# Side-chain substitutions in a nanobody against PqqD

The target is PqqD, the pyrroloquinoline quinone biosynthesis peptide chaperone from Lysobacter: MATLTPSSVLRLASGVRLCRDVVRGQWVLLAPERVIELDDIAYEVLARLDGQGDINSLVALLSRDFQADPSQISDDVMELLDVLHGKQLLCK

The starting binder is a nanobody (VHH): QVQLVESGGGLVQAEGSLRLSCLVSGDISNSVYMGWYRQAPGKQREFVARIWSSGRTEYADSVRGRFTISKDNSKKTLYLQMGSLQPEDTAVYYCRLGLPDDYWGQGTQVTVSS

A model of the two together, with the target as the first chain:
């Protein structure tokens, strides 16, 4: 199976949505027949997936918004996206 | 499946120290990061510390400089060394494997008395 590359463009897979759980005060990922609680970092990454920018642009957005060095976070972000894509929570 | 078992909690006086452990059973190869969260009575669960598979660490501002997260892959154990403890650190502490595998432990109580 081909892995993601920095030029890959991703969006949430069909039937998968970000939702605010107002009662619990947290973000969740709604998927068919399951709800996944999101921690802060997972939400921030997923909220920036728009299906148009590539992973390089996503890392740049995260680096700007969190004042982080892109080289320090890029491998972590790529690993997270690769695992979510392999779990079919993301698609191209 | 993965099980997470926290230990090391207890009652400690202010300015004291505790070391929490989280023993992970099962396959953790898919976990991109691990971390500690805490929840005081009547409050929402809050982030404490995170360690990425790369070794990079992050801390909540309220604990930076006082707490240290670490892991020992050979023992499948995540640690939280807590120093200079204050009463506001009183909470149930949970370890977590981060997304995509949303696993939580059952928690260990930490109580800091003045």
């Amino acid at each position: 199976m081909a892995t993601l590359t920095p030029s890959s463009v991703l969006r949430l897979a069909s039937g998968v949505r970000l939702c605010r759980d107002v009662v619990r005060g947290q973000w969740v990922l709604l998927a068919p027949e399951r709800v996944i609680e999101l921690d802060d970092i997972a939400y921030e990454v997923l909220a920036r997936l728009d299906g148009q920018g590539d992973i390089n642009s996503l890392v740049a957005l995260l680096s700007r918004d969190f004042q982080a060095d892109p080289s320090q976070i890029s491998d972590d972000v790529m690993e997270l996206l690769d695992v979510l894509h392999g779990k079919q929570l993301l698609c191209k | 499946q993965v099980q997470l078992v926290e230990s090391g909690g207890g009652l400690v006086q202010a300015e004291g120290s505790l070391r929490l452990s989280c023993l992970v059973s099962g396959d953790i190869s898919n976990s991109v990061y691990m971390g500690w969260y805490r929840q005081a009575p009547g409050k929402q669960r809050e982030f404490v510390a995170r360690i990425w598979s790369s070794g990079r660490t992050e801390y909540a501002d309220s604990v930076r400089g006082r707490f240290t997260i670490s892991k020992d892959n050979s023992k499948k154990t995540l640690y939280l060394q807590m120093g200079s403890l204050q009463p506001e650190d009183t909470a149930v502490y949970y370890c977590r494997l981060g997304l995509p595998d949303d696993y939580w432990g059952q928690g260990t109580q930490v109580t800091v008395s003045s």

The site on PqqD combines an acidic stretch (Glu37, Asp39, Asp40) with a helical face carrying Asp76, Glu79 and Lys87. Ile41, Ala42, Leu80 and Val83 provide nonpolar surface. Numbering is sequential along each chain rather than by an antibody scheme. All structures and outcomes here are computed, not measured.

## Round 1: Arg50→Lys + Arg96→Lys

Binder Arg50, in CDR2, forms a salt bridge with target Asp40 and touches Ile41. Binder Arg96, in CDR3, pairs with target Asp39 and hydrogen-bonds to the Glu37 backbone. Should the binder carry both lysines, its predicted affinity will fall sharply.

No reliable binding pose emerges. Charge is conserved, so arginine's reach or forked hydrogen bonding probably matters at one or both positions. The starting design remains the current lead.

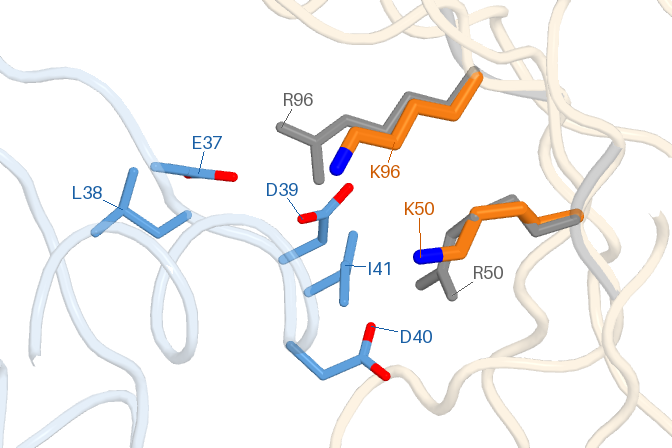
Arg50→Lys + Arg96→Lys laid onto the earlier pose, with old side chains gray, new ones orange and target Glu37 through Ile41 blue. These views use one predicted model apiece and draw its polar contacts as dashes; only those that persist from model to model count as bonds in the text.

## Round 2: Asp101→Pro

Asp101 in CDR3 forms a salt bridge with target Lys87. The proline variant is predicted to bind far less avidly than the current lead.

It cannot be placed with confidence and is dropped. Proline removes the charge and restricts the backbone, either of which could unsettle the loop.

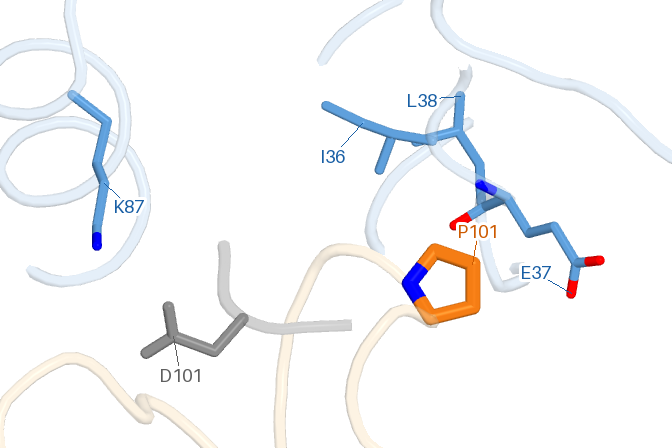
Asp101→Pro laid onto the earlier pose, near target Glu37 and Lys87.

## Round 3: Tyr33→Ala

Tyr33 in CDR1 hydrogen-bonds to target Asp39 and rests against Asp39 and Ile41. With alanine here, the binder is expected to bind much less readily.

The complex becomes uncertain, plausibly because a methyl group replaces neither the ring's packing nor the hydroxyl's bond. Tyr33 stays.

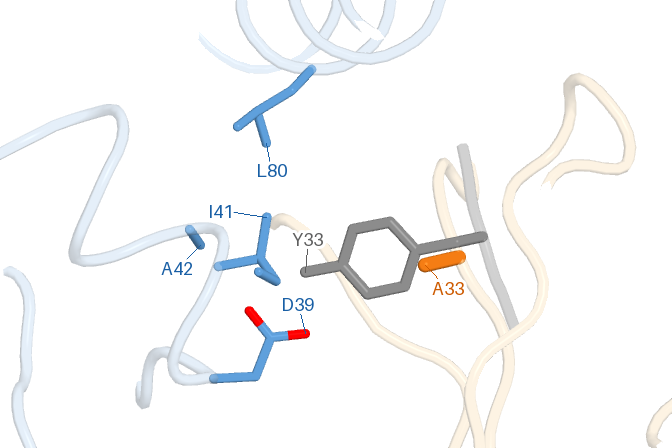
Tyr33→Ala beside target Asp39 and Ile41.

## Round 4: Asp102→Ser

Asp102 in CDR3 sits close to another negative charge, target Glu37. Our model estimates that serine boosts binding.

Ser102 hydrogen-bonds to Glu37, and binder Trp52 gains contact with target Leu80. Exchanging a repelling carboxylate for a neutral donor is the likely benefit. This variant becomes the current lead.

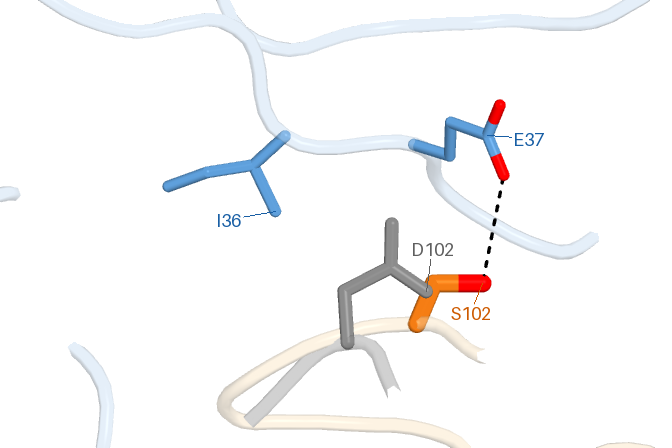
Asp102→Ser beside target Ile36 and Glu37.

## Round 5: Arg96→Glu

In the current lead, Arg96 lies against target Asp39. This charge reversal is worth a look, because it severely impairs predicted binding.

No dependable pose is found. An acid facing the target's Glu37 and Asp39 would presumably be repelled, and Arg96 is retained.

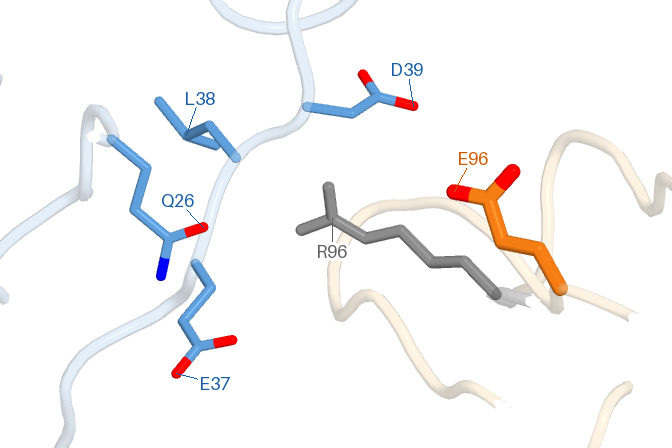
Arg96→Glu with target Glu37, Leu38 and Asp39.

## Round 6: Arg56→Tyr + Ser102→Thr

Arg56 in CDR2 touches target Gln72 and forms a salt bridge with Asp76, while binder Ser102 bonds to target Glu37. Should the binder carry both substitutions, its computed affinity will drop steeply.

The pair yields no trustworthy pose and is discarded. Tyrosine gives up the charge and threonine adds a branch beside the hydroxyl, but their effects cannot be separated.

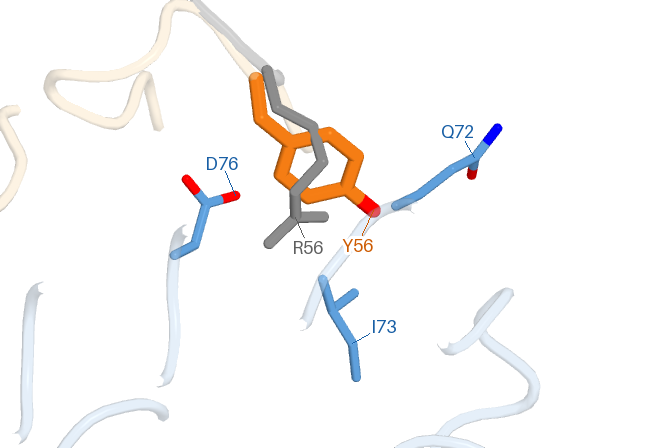
Arg56→Tyr laid onto the earlier pose, near target Gln72, Ile73 and Asp76.

## Round 7: Arg56→His

Binder Arg56, the partner of target Gln72 and Asp76, now changes alone. The histidine variant is predicted to bind less avidly than the current lead.

His56 still touches Gln72, but offers Asp76 a hydrogen bond in place of a salt bridge. A shorter, mostly neutral side chain probably complements that acid less well. Arg56 stays.

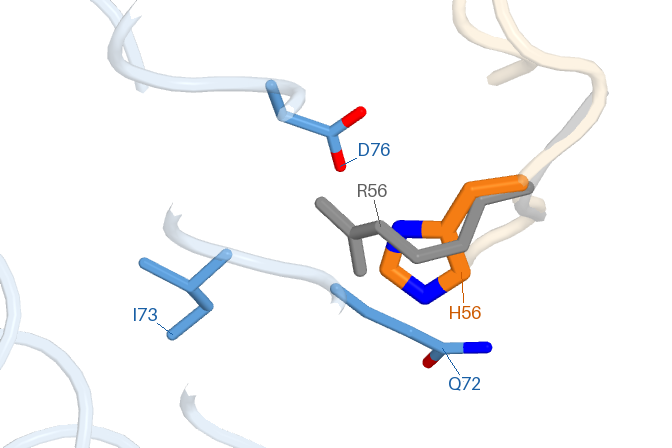
Arg56→His beside target Gln72, Ile73 and Asp76.

## Round 8: Ile28→Thr + Gly98→Pro

Neither Ile28 in CDR1 nor Gly98 in CDR3 makes a consistent target contact. With both replaced, the binder is expected to bind more readily.

Pro98 now rests on target Asp39, while Thr28 still has no regular partner. Binder Trp52 and Arg56 lose contact with target Leu80 and Gln72, respectively. Proline may add packing and stiffen CDR3, though neither substitution is tested alone. Both enter the current lead.

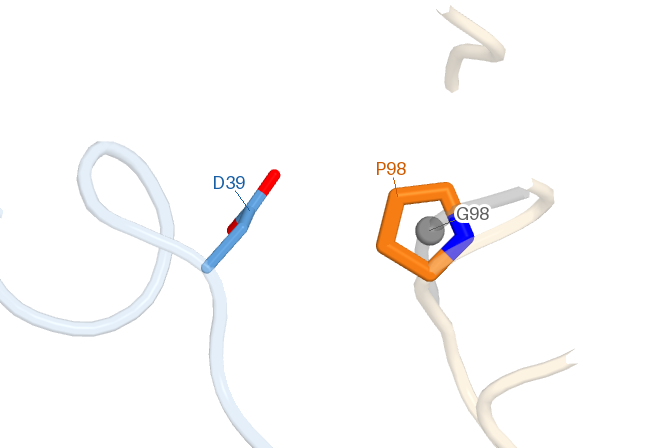
Gly98→Pro beside target Asp39.

## Round 9: Val32→Leu + Arg96→Lys

Val32 in CDR1 nestles against target Glu79, Leu80 and Val83. Binder Arg96 now pairs with target Glu37 and touches Asp39. Our model estimates that the two substitutions greatly diminish binding.

With no credible pose, contacts cannot explain the loss. Leucine's bulk, lysine's shorter reach or both could be responsible. Neither is kept.

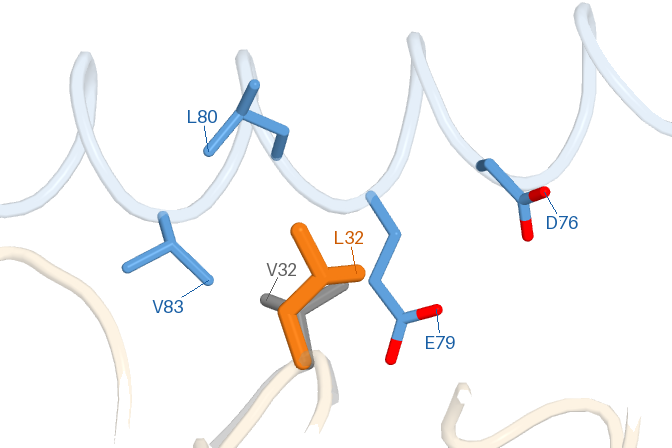
Val32→Leu near target Glu79, Leu80 and Val83.

## Round 10: Ser53→Asn

Ser53 in CDR2 hydrogen-bonds to target Glu79. Asparagine here merits attention, because it improves predicted binding.

Asn53 preserves the bond and also packs against Glu79. The larger amide seems to fill more space while still supplying a donor to the acid. The current lead takes on Asn53.

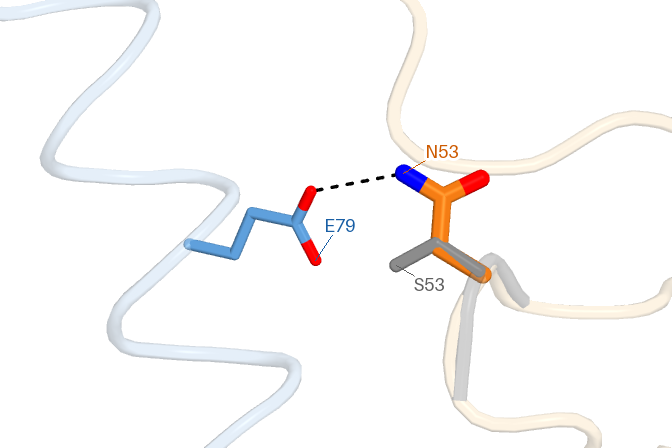
Ser53→Asn beside target Glu79.

## Round 11: Tyr33→Phe

Binder Tyr33 lies on target Asp39 and Ile41 and hydrogen-bonds to Asp39. Should the binder carry phenylalanine, its modelled affinity will fall.

The ring keeps both packing contacts, but the hydrogen bond is gone. Alongside the larger loss with alanine, this suggests that ring and hydroxyl each contribute. Tyr33 is retained.

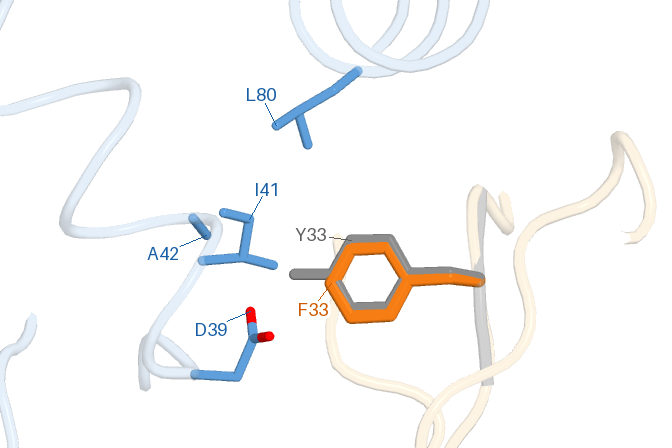
Tyr33→Phe beside target Asp39 and Ile41.

## Round 12: Val32→Leu

Binder Val32, against target Glu79, Leu80 and Val83, is now replaced on its own. The leucine variant is expected to bind far less avidly than the current lead.

Leu32 touches the same residues. Binder Leu99 gains contact with target Leu80, while binder Asn53 loses its packing against Glu79. These shifts hardly explain so large a loss, though the space may be too tight for leucine. Val32 stays.

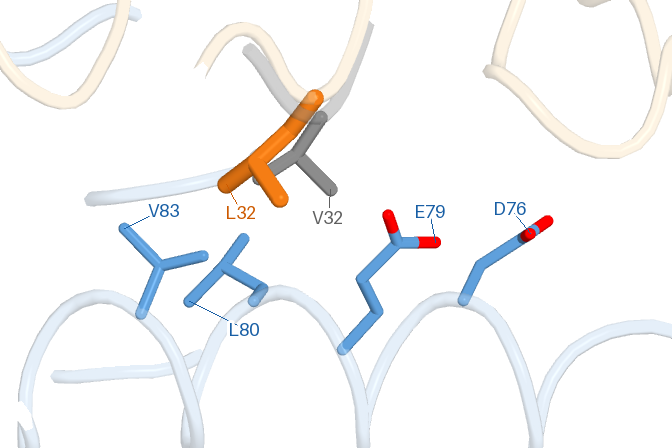
Val32→Leu with target Asp76, Glu79, Leu80 and Val83.

## Round 13: Trp52→Lys

Trp52 in CDR2 lies across target Ile41 and Asp76. With lysine in its place, the binder is predicted to bind much less readily.

The variant has no convincing pose and is set aside. Although lysine could in principle pair with Asp76, a flexible charged chain apparently cannot replace the broad aromatic surface.

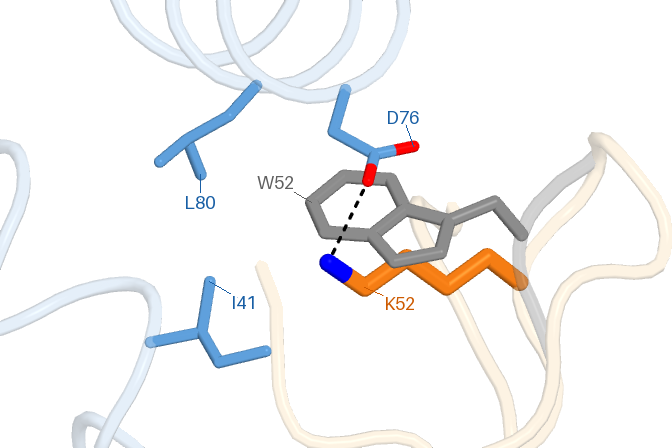
Trp52→Lys near target Ile41, Asp76 and Leu80.

## Round 14: Ser54→Gly + Leu99→Tyr

Ser54 in CDR2 hydrogen-bonds to target Asp76, and Leu99 in CDR3 touches target Ala42. Our model estimates that this pair strongly diminishes binding.

Tyr99 reaches target Leu38, Ala42 and Leu80 and bonds to the Asp39 backbone, while binder Asp101 regains its salt bridge with target Lys87. However, Gly54 makes no lasting contact, and Asp39 loses both its hydrogen bond from binder Tyr37 and its packing with binder Pro98. The missing serine bond, displacement by the bulky tyrosine or both may outweigh the gains. The current lead is unchanged.

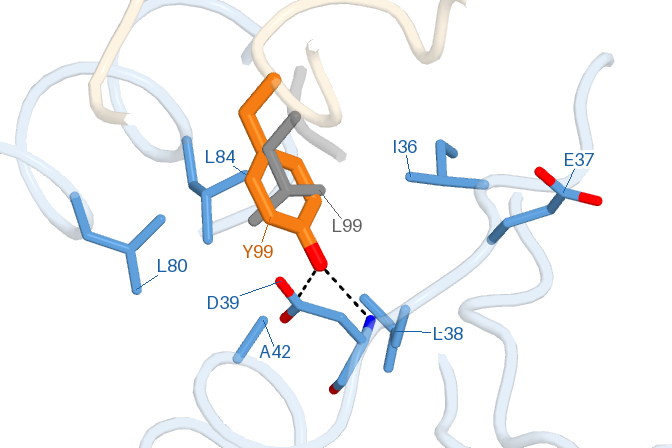
Leu99→Tyr among target Leu38, Asp39, Ala42 and Leu80.

## Round 15: Val32→Leu + Pro98→Gly

Binder Val32 meets target Glu79, Leu80 and Val83, and binder Pro98 meets target Asp39. The combination is worth noting, because it badly impairs predicted binding.

No reliable pose results, and the pair is dropped. Leucine alone is already very costly, so this says little about restoring glycine.

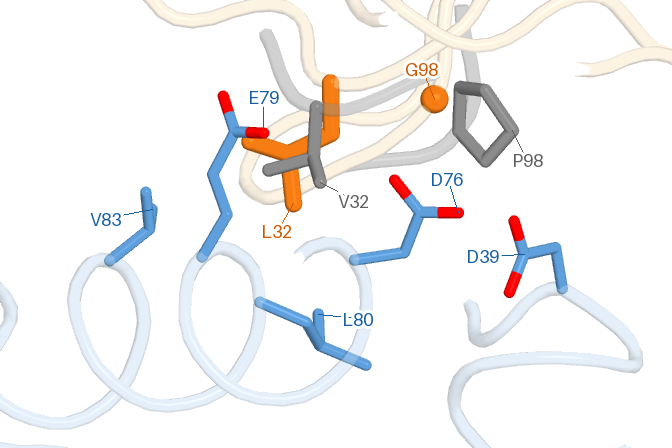
Val32→Leu + Pro98→Gly with target Asp39, Glu79, Leu80 and Val83.

## Round 16: Trp52→Tyr

Binder Trp52 contacts target Ile41 and Asp76. Should the binder carry tyrosine here, its predicted affinity will fall.

Tyr52 keeps Asp76 but loses Ile41, and binder Tyr37 no longer bonds to target Asp39. The smaller ring seems a closer substitute than lysine, yet too small to span the patch. Trp52 stays.

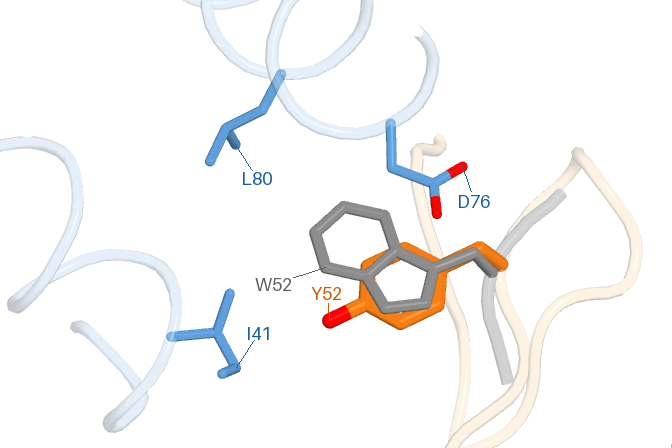
Trp52→Tyr near target Ile41, Asp76 and Leu80.

## The final design

The best design carries Ile28→Thr + Ser53→Asn + Gly98→Pro + Asp102→Ser. It is predicted to bind far better than the start, and its interface is modelled with confidence.

Its sequence is: QVQLVESGGGLVQAEGSLRLSCLVSGDTSNSVYMGWYRQAPGKQREFVARIWNSGRTEYADSVRGRFTISKDNSKKTLYLQMGSLQPEDTAVYYCRLPLPDSYWGQGTQVTVSS

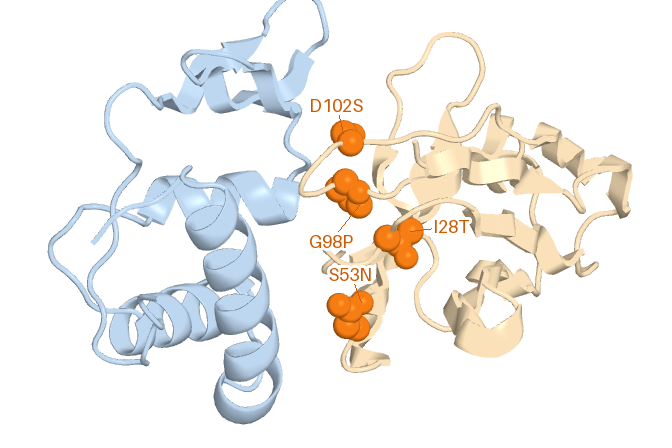
The final complex, with the target pale blue, the binder pale orange and side chains that differ from the start as orange spheres.

## What PqqD wants from a binder

The predictions favor meeting the target's acids with arginines and neutral hydrogen-bond donors. Binder Arg50 pairs with target Asp39 and Asp40. Asp39 also takes hydrogen bonds from binder Tyr33 and framework Tyr37, with binder Arg96 and Pro98 packed alongside. Target Asp76 is served by binder Arg56 and Ser54, target Glu79 by the amide of binder Asn53, and target Glu37 by the hydroxyl of binder Ser102.

On the nonpolar surface they favor a close match in size: compact valine at binder position 32 against target Leu80 and Val83, and broad tryptophan at 52 reaching target Ile41. Binder Leu99 and Pro100 complete the packing at target Ala42 and Val83, respectively.

They disfavor acids at binder positions 96 and 102, leucine at 32, histidine at 56, proline at 101, smaller side chains at 52 and loss of the hydroxyl at 33. Even lysine for arginine at 50 and 96 together is predicted to be costly, so shape appears to matter as well as charge.